Side-chain substitutions in an antibody Fv modelled against a DUF2794 domain-containing protein

The surface that the antibody covered on this DUF2794 domain-containing protein centred on β-strands, which offered backbone hydrogen-bonding groups among aromatic, aliphatic and acidic side chains. Helical residues and loops completed the site.

Target sequence: MNMSPPSPFSAGQAPTQVAFDRREMAVILGLYGRMVAAGEWRDYGISMLSDMAVFSVFRRTAEHPLYRIEKRPRLRNRQGMYAVVGMDGQVLKRGQDLTSVLRVLERKLIRVVRPD

Starting Fv: VH: EVQLLESGGGLVQPGGSLRLSCAASGFTFSSYAMSWVRQAPGKGLEWVSSISGSGGSTYYADSVKGRFTISRDNSKNTLYLQMNSLRAEDTAVYYCARDFRKTPESNSGFDVWGQGTTVTVSS VL: QAVLTQPASLSASPGASASLTCTLRSGIDLGYLHTYWYQQKPGSPPQYLLRYALGTIKQQGSGVPSRFSGSKDASANAGILLISGLQSEDEADYYCMIHHSGHYVFGGGTKLTVL

A model of the two together, with the target as the first chain:
Amino acid sequence: MNMSPPSPFSAGQAPTQVAFDRREMAVILGLYGRMVAAGEWRDYGISMLSDMAVFSVFRRTAEHPLYRIEKRPRLRNRQGMYAVVGMDGQVLKRGQDLTSVLRVLERKLIRVVRPD
Amino acid sequence: EVQLLESGGGLVQPGGSLRLSCAASGFTFSSYAMSWVRQAPGKGLEWVSSISGSGGSTYYADSVKGRFTISRDNSKNTLYLQMNSLRAEDTAVYYCARDFRKTPESNSGFDVWGQGTTVTVSS
Amino acid sequence: QAVLTQPASLSASPGASASLTCTLRSGIDLGYLHTYWYQQKPGSPPQYLLRYALGTIKQQGSGVPSRFSGSKDASANAGILLISGLQSEDEADYYCMIHHSGHYVFGGGTKLTVL
Repeated sequence: MNMSPPSPFSAGQAPTQVAFDRREMAVILGLYGRMVAAGEWRDYGISMLSDMAVFSVFRRTAEHPLYRIEKRPRLRNRQGMYAVVGMDGQVLKRGQDLTSVLRVLERKLIRVVRPD
Repeated sequence: EVQLLESGGGLVQPGGSLRLSCAASGFTFSSYAMSWVRQAPGKGLEWVSSISGSGGSTYYADSVKGRFTISRDNSKNTLYLQMNSLRAEDTAVYYCARDFRKTPESNSGFDVWGQGTTVTVSS
Repeated sequence: QAVLTQPASLSASPGASASLTCTLRSGIDLGYLHTYWYQQKPGSPPQYLLRYALGTIKQQGSGVPSRFSGSKDASANAGILLISGLQSEDEADYYCMIHHSGHYVFGGGTKLTVL
């Protein structure tokens, strides 16, 4: 029997993490690919935390994210478990359906490709 | 030229303390998250700790949490690692590494490494 | 509890190609994570080679030749470093890395020998 004592400094870290499932990632990466092709986004990050999953998008690698796509399962029975969050931390859209929530970003894609 | 120069390594007894420093130059230090990575003799790389560009967020490997403290002084372009309650398994070369992101979140990595400083914990 | 597994050693001839694997052994899908690759020669610190994510991002380190490339094997949940046109200076230790939940995880490293 070779049991290490529990680490007191790992307290509160749940073994279960919130993640985007394969269908959610396919939706997100579809949008991401279109925005990269349009020249708007250059990089992304994914975080899988105990209370949420986050997909962050960047115009440049060494800057703060332009947007964060969040999944918070604890909000599914409130205002919705998916959200798009802007650079200033403002929730741009929240809802229960990921594709519907992401449309706030797809509207920005349409505006980018049209001449002004 | 981007440079990271570690110092403060040495021989220390188990239970002792040591403070490592990493002097950064050639880039805007506060724009980058920074990390410590160690390598025991003849072994692979092991992440130790990370700190955000502002210093507001810190992260630790389970093996060092509670014993090591990462900090930075952005006015001096210097990263620190305070190591307390040292153990024989902490013996390693300690590298300072620059993250290419300001906050060490998912999909973050190290693009610049220092030369390392050696810490030996022995009776 | 993420663990990255790399073969301990690999040999290949000059001019050939080497395929170095980095397998994530957990319930976490590697396919959406960036896989970072580092080269380390004896007596030297690691050097950043490249990062790779699911098909949409490839980024070479400064001065890294284009014969180094990344890919993924989704069925094996593995990242792959491909080195084509092997040269004697490619003989080194190679480490993969991911970042997950605020923690960085390195593979155990592969010693590449060019014979």

The structures and outcomes described here were all predicted by computation, and none was checked by experiment. Residues are numbered sequentially along each chain rather than by an antibody scheme, and those marked VH or VL belong to the binder. Each step was made on the running best and compared with it.

Step 1. The substitution VL H100N, in CDR-L3, brought a large predicted gain and became the running best. The histidine had rested against target Met48. The asparagine kept that contact, hydrogen-bonded to the Met48 backbone and also met Pro8 and Phe9 in the target's N-terminal loop. The binder shifted, bringing VH Tyr32 against target Ala62 and VH Tyr59 against target Pro5, while hydrogen bonds from VH Ser106 to target Ser47 and VL Ser101 to target Gln17 were lost. A compact amide probably fitted between loop and strand better than an imidazole ring.

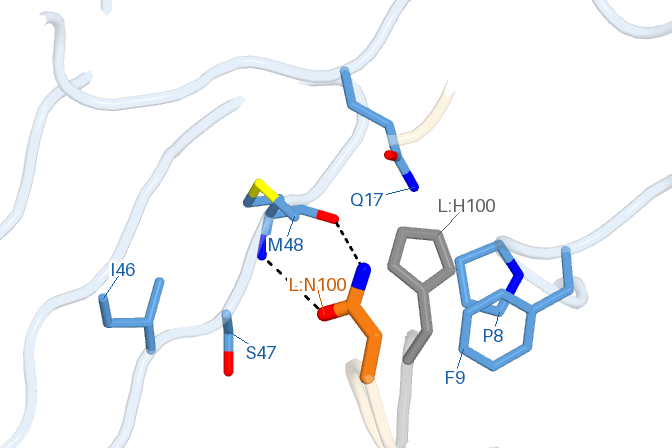
VL H100N near target Pro8, Phe9 and Met48, with the old binder laid onto the new pose, the old side chain gray, the new one orange and target residues blue. These views use one predicted model apiece and draw its polar contacts as dashes; the discussion ignores those that don't recur across predictions.

Step 2. VL N100Y with VL H103S ranked worse and was set aside. The tyrosine still lay against target Phe9 and Met48, but lacked the Pro8 contact and the hydrogen bond. VL His103, also in CDR-L3, had bonded to the backbone of target Pro5 and lined Pro6 through Phe9, whereas serine held no lasting contact. The pose moved, and VL Val3 and VL Ile98 left target Phe9. A looser hold on the N-terminal loop was a likely cause, to which either substitution could have contributed.

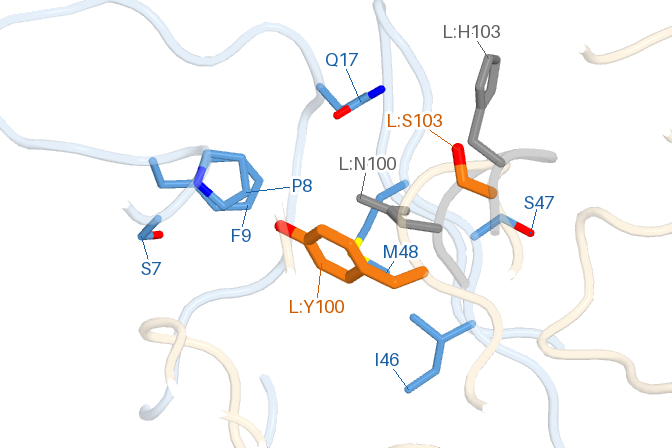
VL N100Y and VL H103S beside target Ser7, Pro8, Phe9 and Met48.

Step 3. Combining VL G27R in CDR-L1 with VL L54D in CDR-L2 gave a large predicted loss, and neither was kept. VL Gly27 had made no stable target contact, while VL Leu54 had leaned on the target's helical Leu29. The variant could not be placed reliably, so its contacts were unknown. A carboxylate beside a nonpolar patch may have been costly, as may the exchange of a flexible glycine for a long, charged residue.

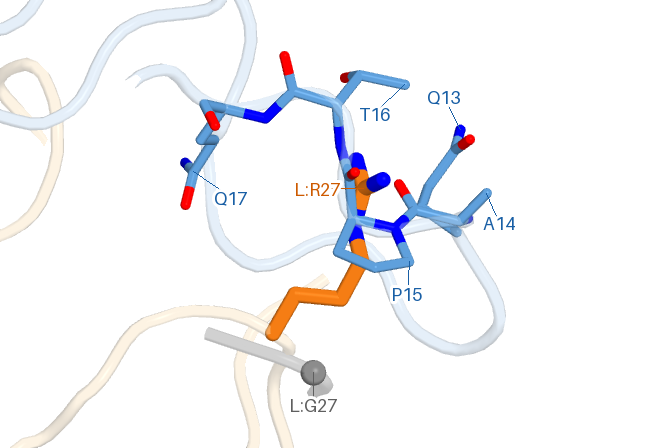
VL G27R near target Gln13 through Gln17, with the variant laid onto the earlier design's pose.

Step 4. With VL L54V and VL H99L, the design ranked far worse, leaving the running best unchanged. Beforehand, VL Leu54 had met target Leu29, and VL His99 in CDR-L3 had only grazed target Phe9. No dependable binding geometry emerged afterwards. Valine is shorter than leucine and branches nearer the backbone, and the histidine may have supported its own loop, but the two effects could not be separated.

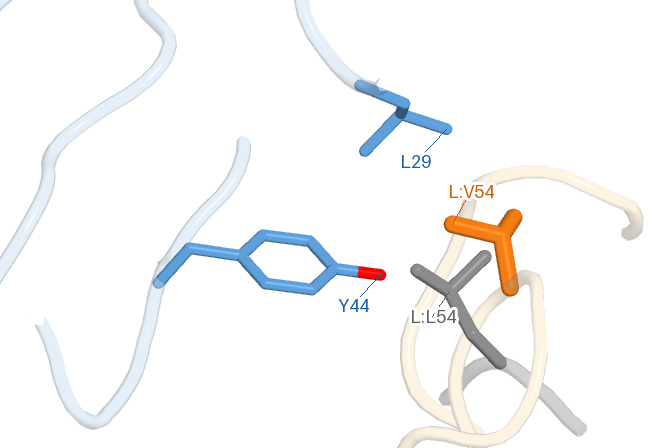
VL L54V with target Leu29 and Tyr44.

Step 5. VL Y32M, in CDR-L1, left the ranking about level and was not adopted. The tyrosine had covered target Met25, Leu29 and Ile46, and its backbone had bonded to target Tyr44. Methionine retained only Met25, and VL His103 lost touch with target Phe9. The thinner contacts did not explain the unchanged result, which suggested that an aromatic ring was dispensable here.

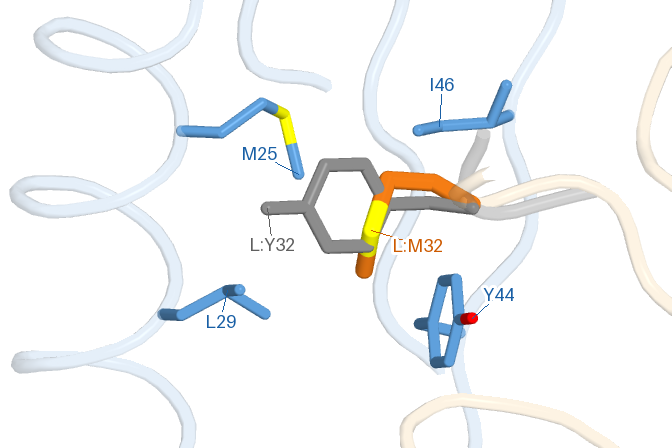
VL Y32M among target Met25, Leu29, Tyr44 and Ile46.

Step 6. After VL G27I and VL N100M, the modelled interface deteriorated, and the pair was dropped. VL position 27 made no persistent contact as either residue. The methionine merely brushed target Gln17 and Met48, giving up the asparagine's packing and hydrogen bond. In the shifted pose, VL Asp29 gained a salt bridge to target Arg22, but VH Asn107 lost its bond to the backbone of target Ile46. The long, nonpolar methionine was the more evident suspect, although it was not tested alone.

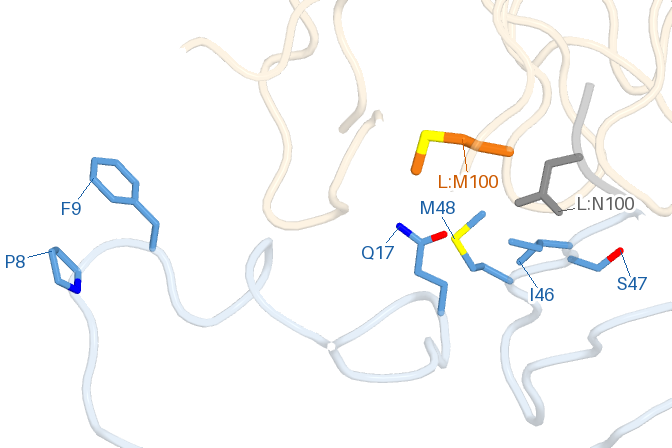
VL N100M near target Pro8, Phe9, Gln17 and Met48.

Step 7. VL N100P produced a predicted loss, so asparagine stayed. Proline formed a main-chain hydrogen bond with the backbone of target Met48, but no longer nestled against target Pro8, Phe9 and Met48. As the binder moved, VL Ser101 engaged target Gln17 and Met48, while VH contacts with target Pro5, Gly45 and Ile46 were lost. A hydrogen bond to Met48 was apparently insufficient without the surrounding fit.

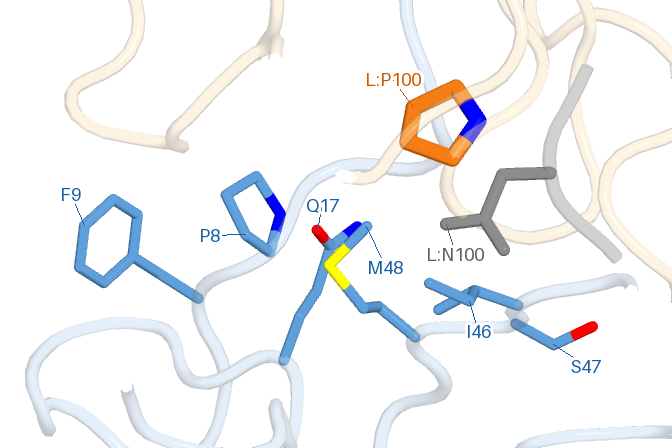
VL N100P alongside target Pro8, Phe9 and Ile46 through Met48.

Step 8. VH E105D together with VL N100H ranked far worse and was not retained. VH Glu105, in CDR-H3, had bonded through its backbone to target Ser47, and VL Asn100 had bridged target Pro8, Phe9 and Met48. The new complex was too uncertain for contacts to be read. Restoring histidine reversed step 1 and plausibly accounted for much of the decline, while the effect of shortening the glutamate remained unresolved.

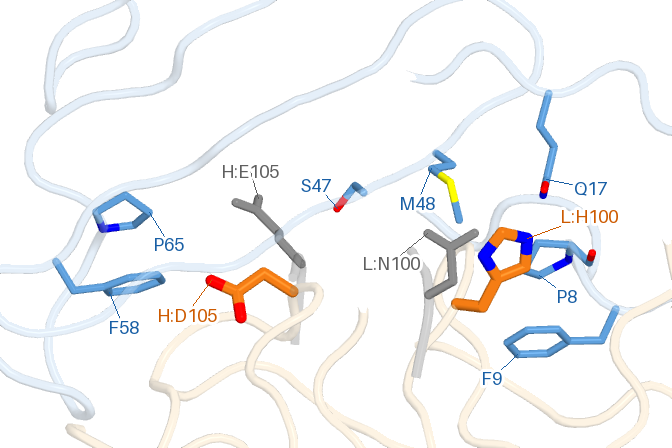
VL N100H and VH E105D near target Phe9, Ser47, Met48 and Phe58, with the variant laid onto the earlier design's pose.

Step 9. The CDR-H2 substitutions VH G56L and VH T58L led to a predicted loss and were discarded. The glycine had no regular partner, and the threonine had skimmed target Ser4. VH Leu56 now bonded through its backbone to target Asn2, and VH Leu58 lightly touched target Asn2 through Pro5. VH Ser52 and VH Ser54 gained bonds to target Glu63, but VH Arg101 lost its bond to the backbone of target Tyr44, and packing on target Thr61 and Ala62 was lost. The new peripheral contacts seemingly did not repay those given up.

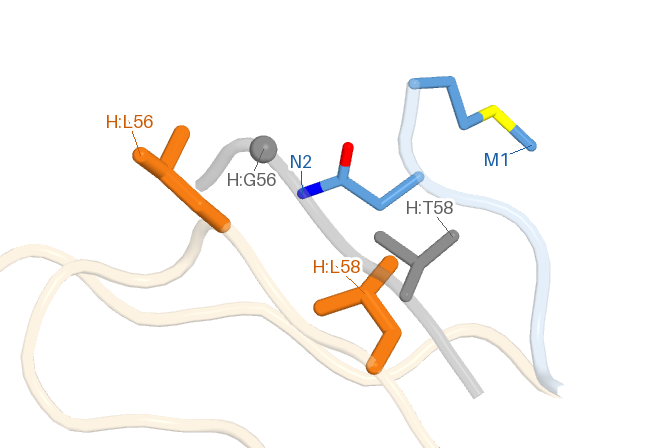
VH T58L and VH G56L with target Met1 and Asn2.

Step 10. With VL S101Q, the modelled interface deteriorated, and serine was kept. This CDR-L3 serine had made only glancing contact with target Pro5 and Ser47 through Leu49. Glutamine pressed against target Met48 and Leu49 and bonded to the Met48 backbone. However, VL Asn100 lost its packing on that methionine, and VH Lys102 left target His64. The longer side chain may have made its contacts at its neighbour's expense.

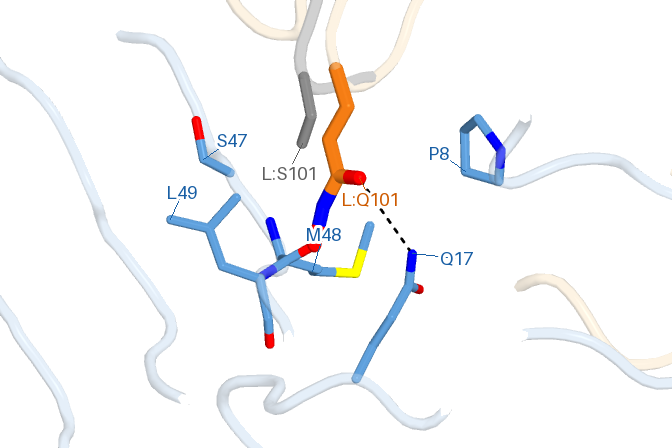
VL S101Q beside target Ser47, Met48 and Leu49.

Step 11. VL H99S with VL S101A ranked better and became the running best. Serine grazed target Phe9 as histidine had, and alanine stayed in light contact with target Met48 and Leu49, touching Pro8 in place of Pro5 and Ser47. VH Asn107 exchanged its earlier bond to target Ile46 for one between the two backbones and left target Gly45, while VL Tyr32 left Ile46. Smaller residues flanking VL Asn100 may have let the binder settle against the strand, but neither could be credited alone.

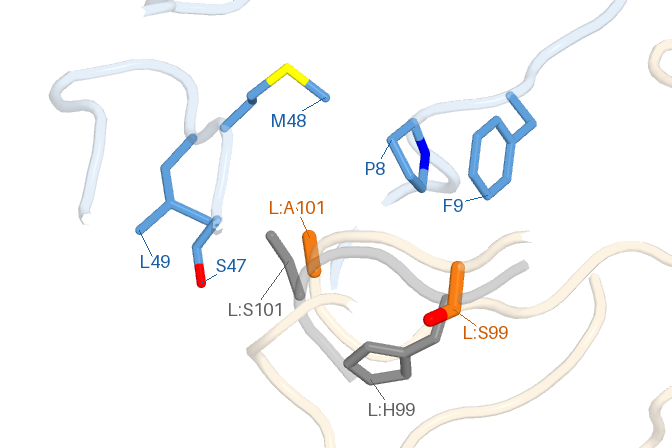
VL S101A and VL H99S near target Pro8, Phe9, Met48 and Leu49.

Step 12. On introducing VL G31L and VL H103I, the modelled interface improved, and both were carried forward. The CDR-L1 leucine just reached target Arg22, where glycine had made no consistent contact. Isoleucine kept only target Ser7, surrendering the histidine's contacts with Pro8 and Phe9 and its bond to the Pro5 backbone. Elsewhere, VL Ile28 met target Pro8, VL Tyr32 met target Arg22 and VL Leu33 met target Ile46. The pair's benefit may therefore have been indirect, through closer seating of CDR-L1.

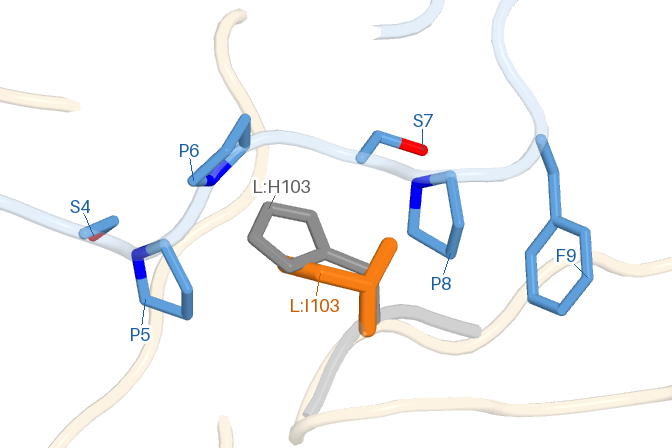
VL H103I along target Ser4 through Phe9.

Step 13. VL T56S and VL I57P, in CDR-L2, made no appreciable difference to the ranking, and the running best stood. Serine lay against target Tyr44 as threonine had, whereas proline lost the isoleucine's contact with target Val36. Neither the threonine methyl group nor that helix contact appeared essential.

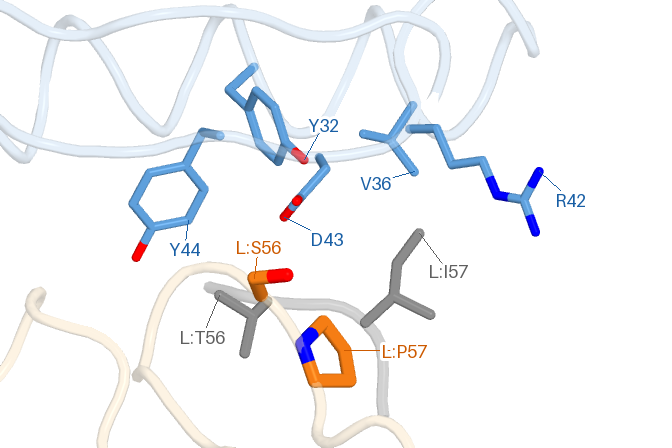
VL T56S and VL I57P with target Tyr32, Val36 and Tyr44.

Step 14. VH S106N combined with VL A53F caused a large predicted loss and was rejected. The CDR-H3 serine had sat against target Gly45, but asparagine lay on target Phe58 instead. In CDR-L2, phenylalanine packed against target Tyr44, which alanine had scarcely reached. The pose shifted, VH Asn107 reverted to its earlier mode of bonding to target Ile46, and the CDR-L1 packing gained on target Pro8 and Arg22 disappeared. Extra bulk at either position may have displaced the binder along the strand.

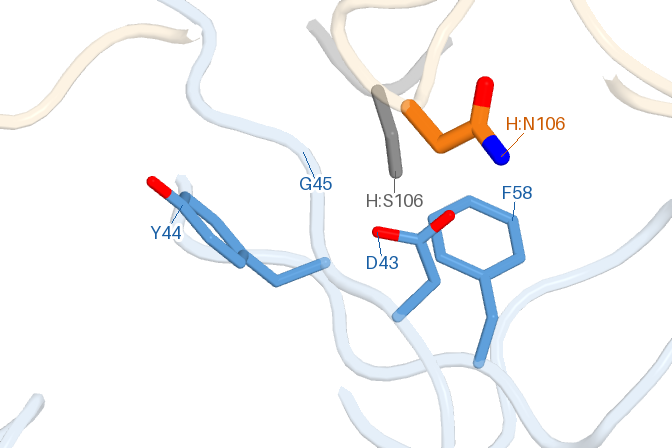
VH S106N near target Tyr44, Gly45 and Phe58, with the old binder laid onto the new pose.

Step 15. VL N100D ranked worse and was not taken up. Aspartate preserved the contacts with target Pro8, Phe9 and Met48, including a bond to the Met48 backbone, and added target Ser47. The contacts thus offered no explanation. Since the two residues are nearly identical in shape, the cost of removing water from a charged group among nonpolar neighbours was a reasonable inference.

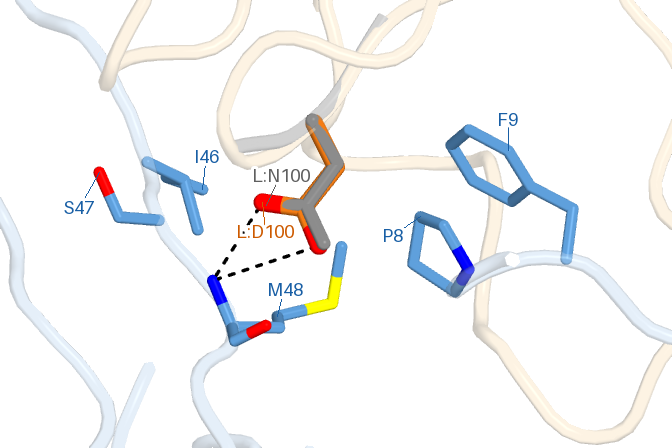
VL N100D among target Pro8, Phe9, Ser47 and Met48.

The best design overall was that of step 12, carrying VL G31L, H99S, H100N, S101A and H103I with VH unchanged. It ranked far better than the start, and its interface was predicted with confidence.

Final Fv: VH: EVQLLESGGGLVQPGGSLRLSCAASGFTFSSYAMSWVRQAPGKGLEWVSSISGSGGSTYYADSVKGRFTISRDNSKNTLYLQMNSLRAEDTAVYYCARDFRKTPESNSGFDVWGQGTTVTVSS VL: QAVLTQPASLSASPGASASLTCTLRSGIDLLYLHTYWYQQKPGSPPQYLLRYALGTIKQQGSGVPSRFSGSKDASANAGILLISGLQSEDEADYYCMISNAGIYVFGGGTKLTVL

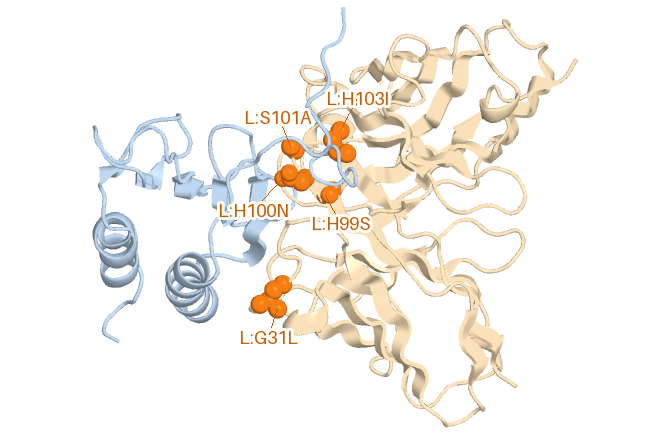
The whole final complex, with the target pale blue, the binder pale orange and side chains that differ from the start as orange spheres.

The predictions favored a binder that engaged both the target's Asp43 to Met48 strand and its N-terminal loop. The clearest preference was for a small, neutral amide at VL position 100, between the two. Histidine, proline and aspartate each ranked below asparagine there, as did pairs containing tyrosine or methionine. Around it, nonpolar VL Val3, Ile28, Ile98 and Val105 covered target Phe9, and VL Leu33 covered target Ile46 and Met48. Small residues at VL 99 and 101 were favored as a pair, as were aliphatic ones at VL 31 and 103.

Along the strand, the best model paired VH Arg101 and VL Arg51 with target Asp43, and used backbone hydrogen bonds from VH Glu105 and VH Asn107 to target Ser47 and Ile46. VL Asp29 answered the charge of target Arg22, although none of these salt bridges was probed by substitution. VL positions 32, 56 and 57 tolerated the changes tried.

The predictions disfavored glutamine at VL 101, added bulk at VH 106 and VL 53 together, paired leucines at VH 56 and 58, and both combinations that replaced VL Leu54. New contacts at a substituted residue were a poor guide by themselves, since several came with losses elsewhere in the modelled interface.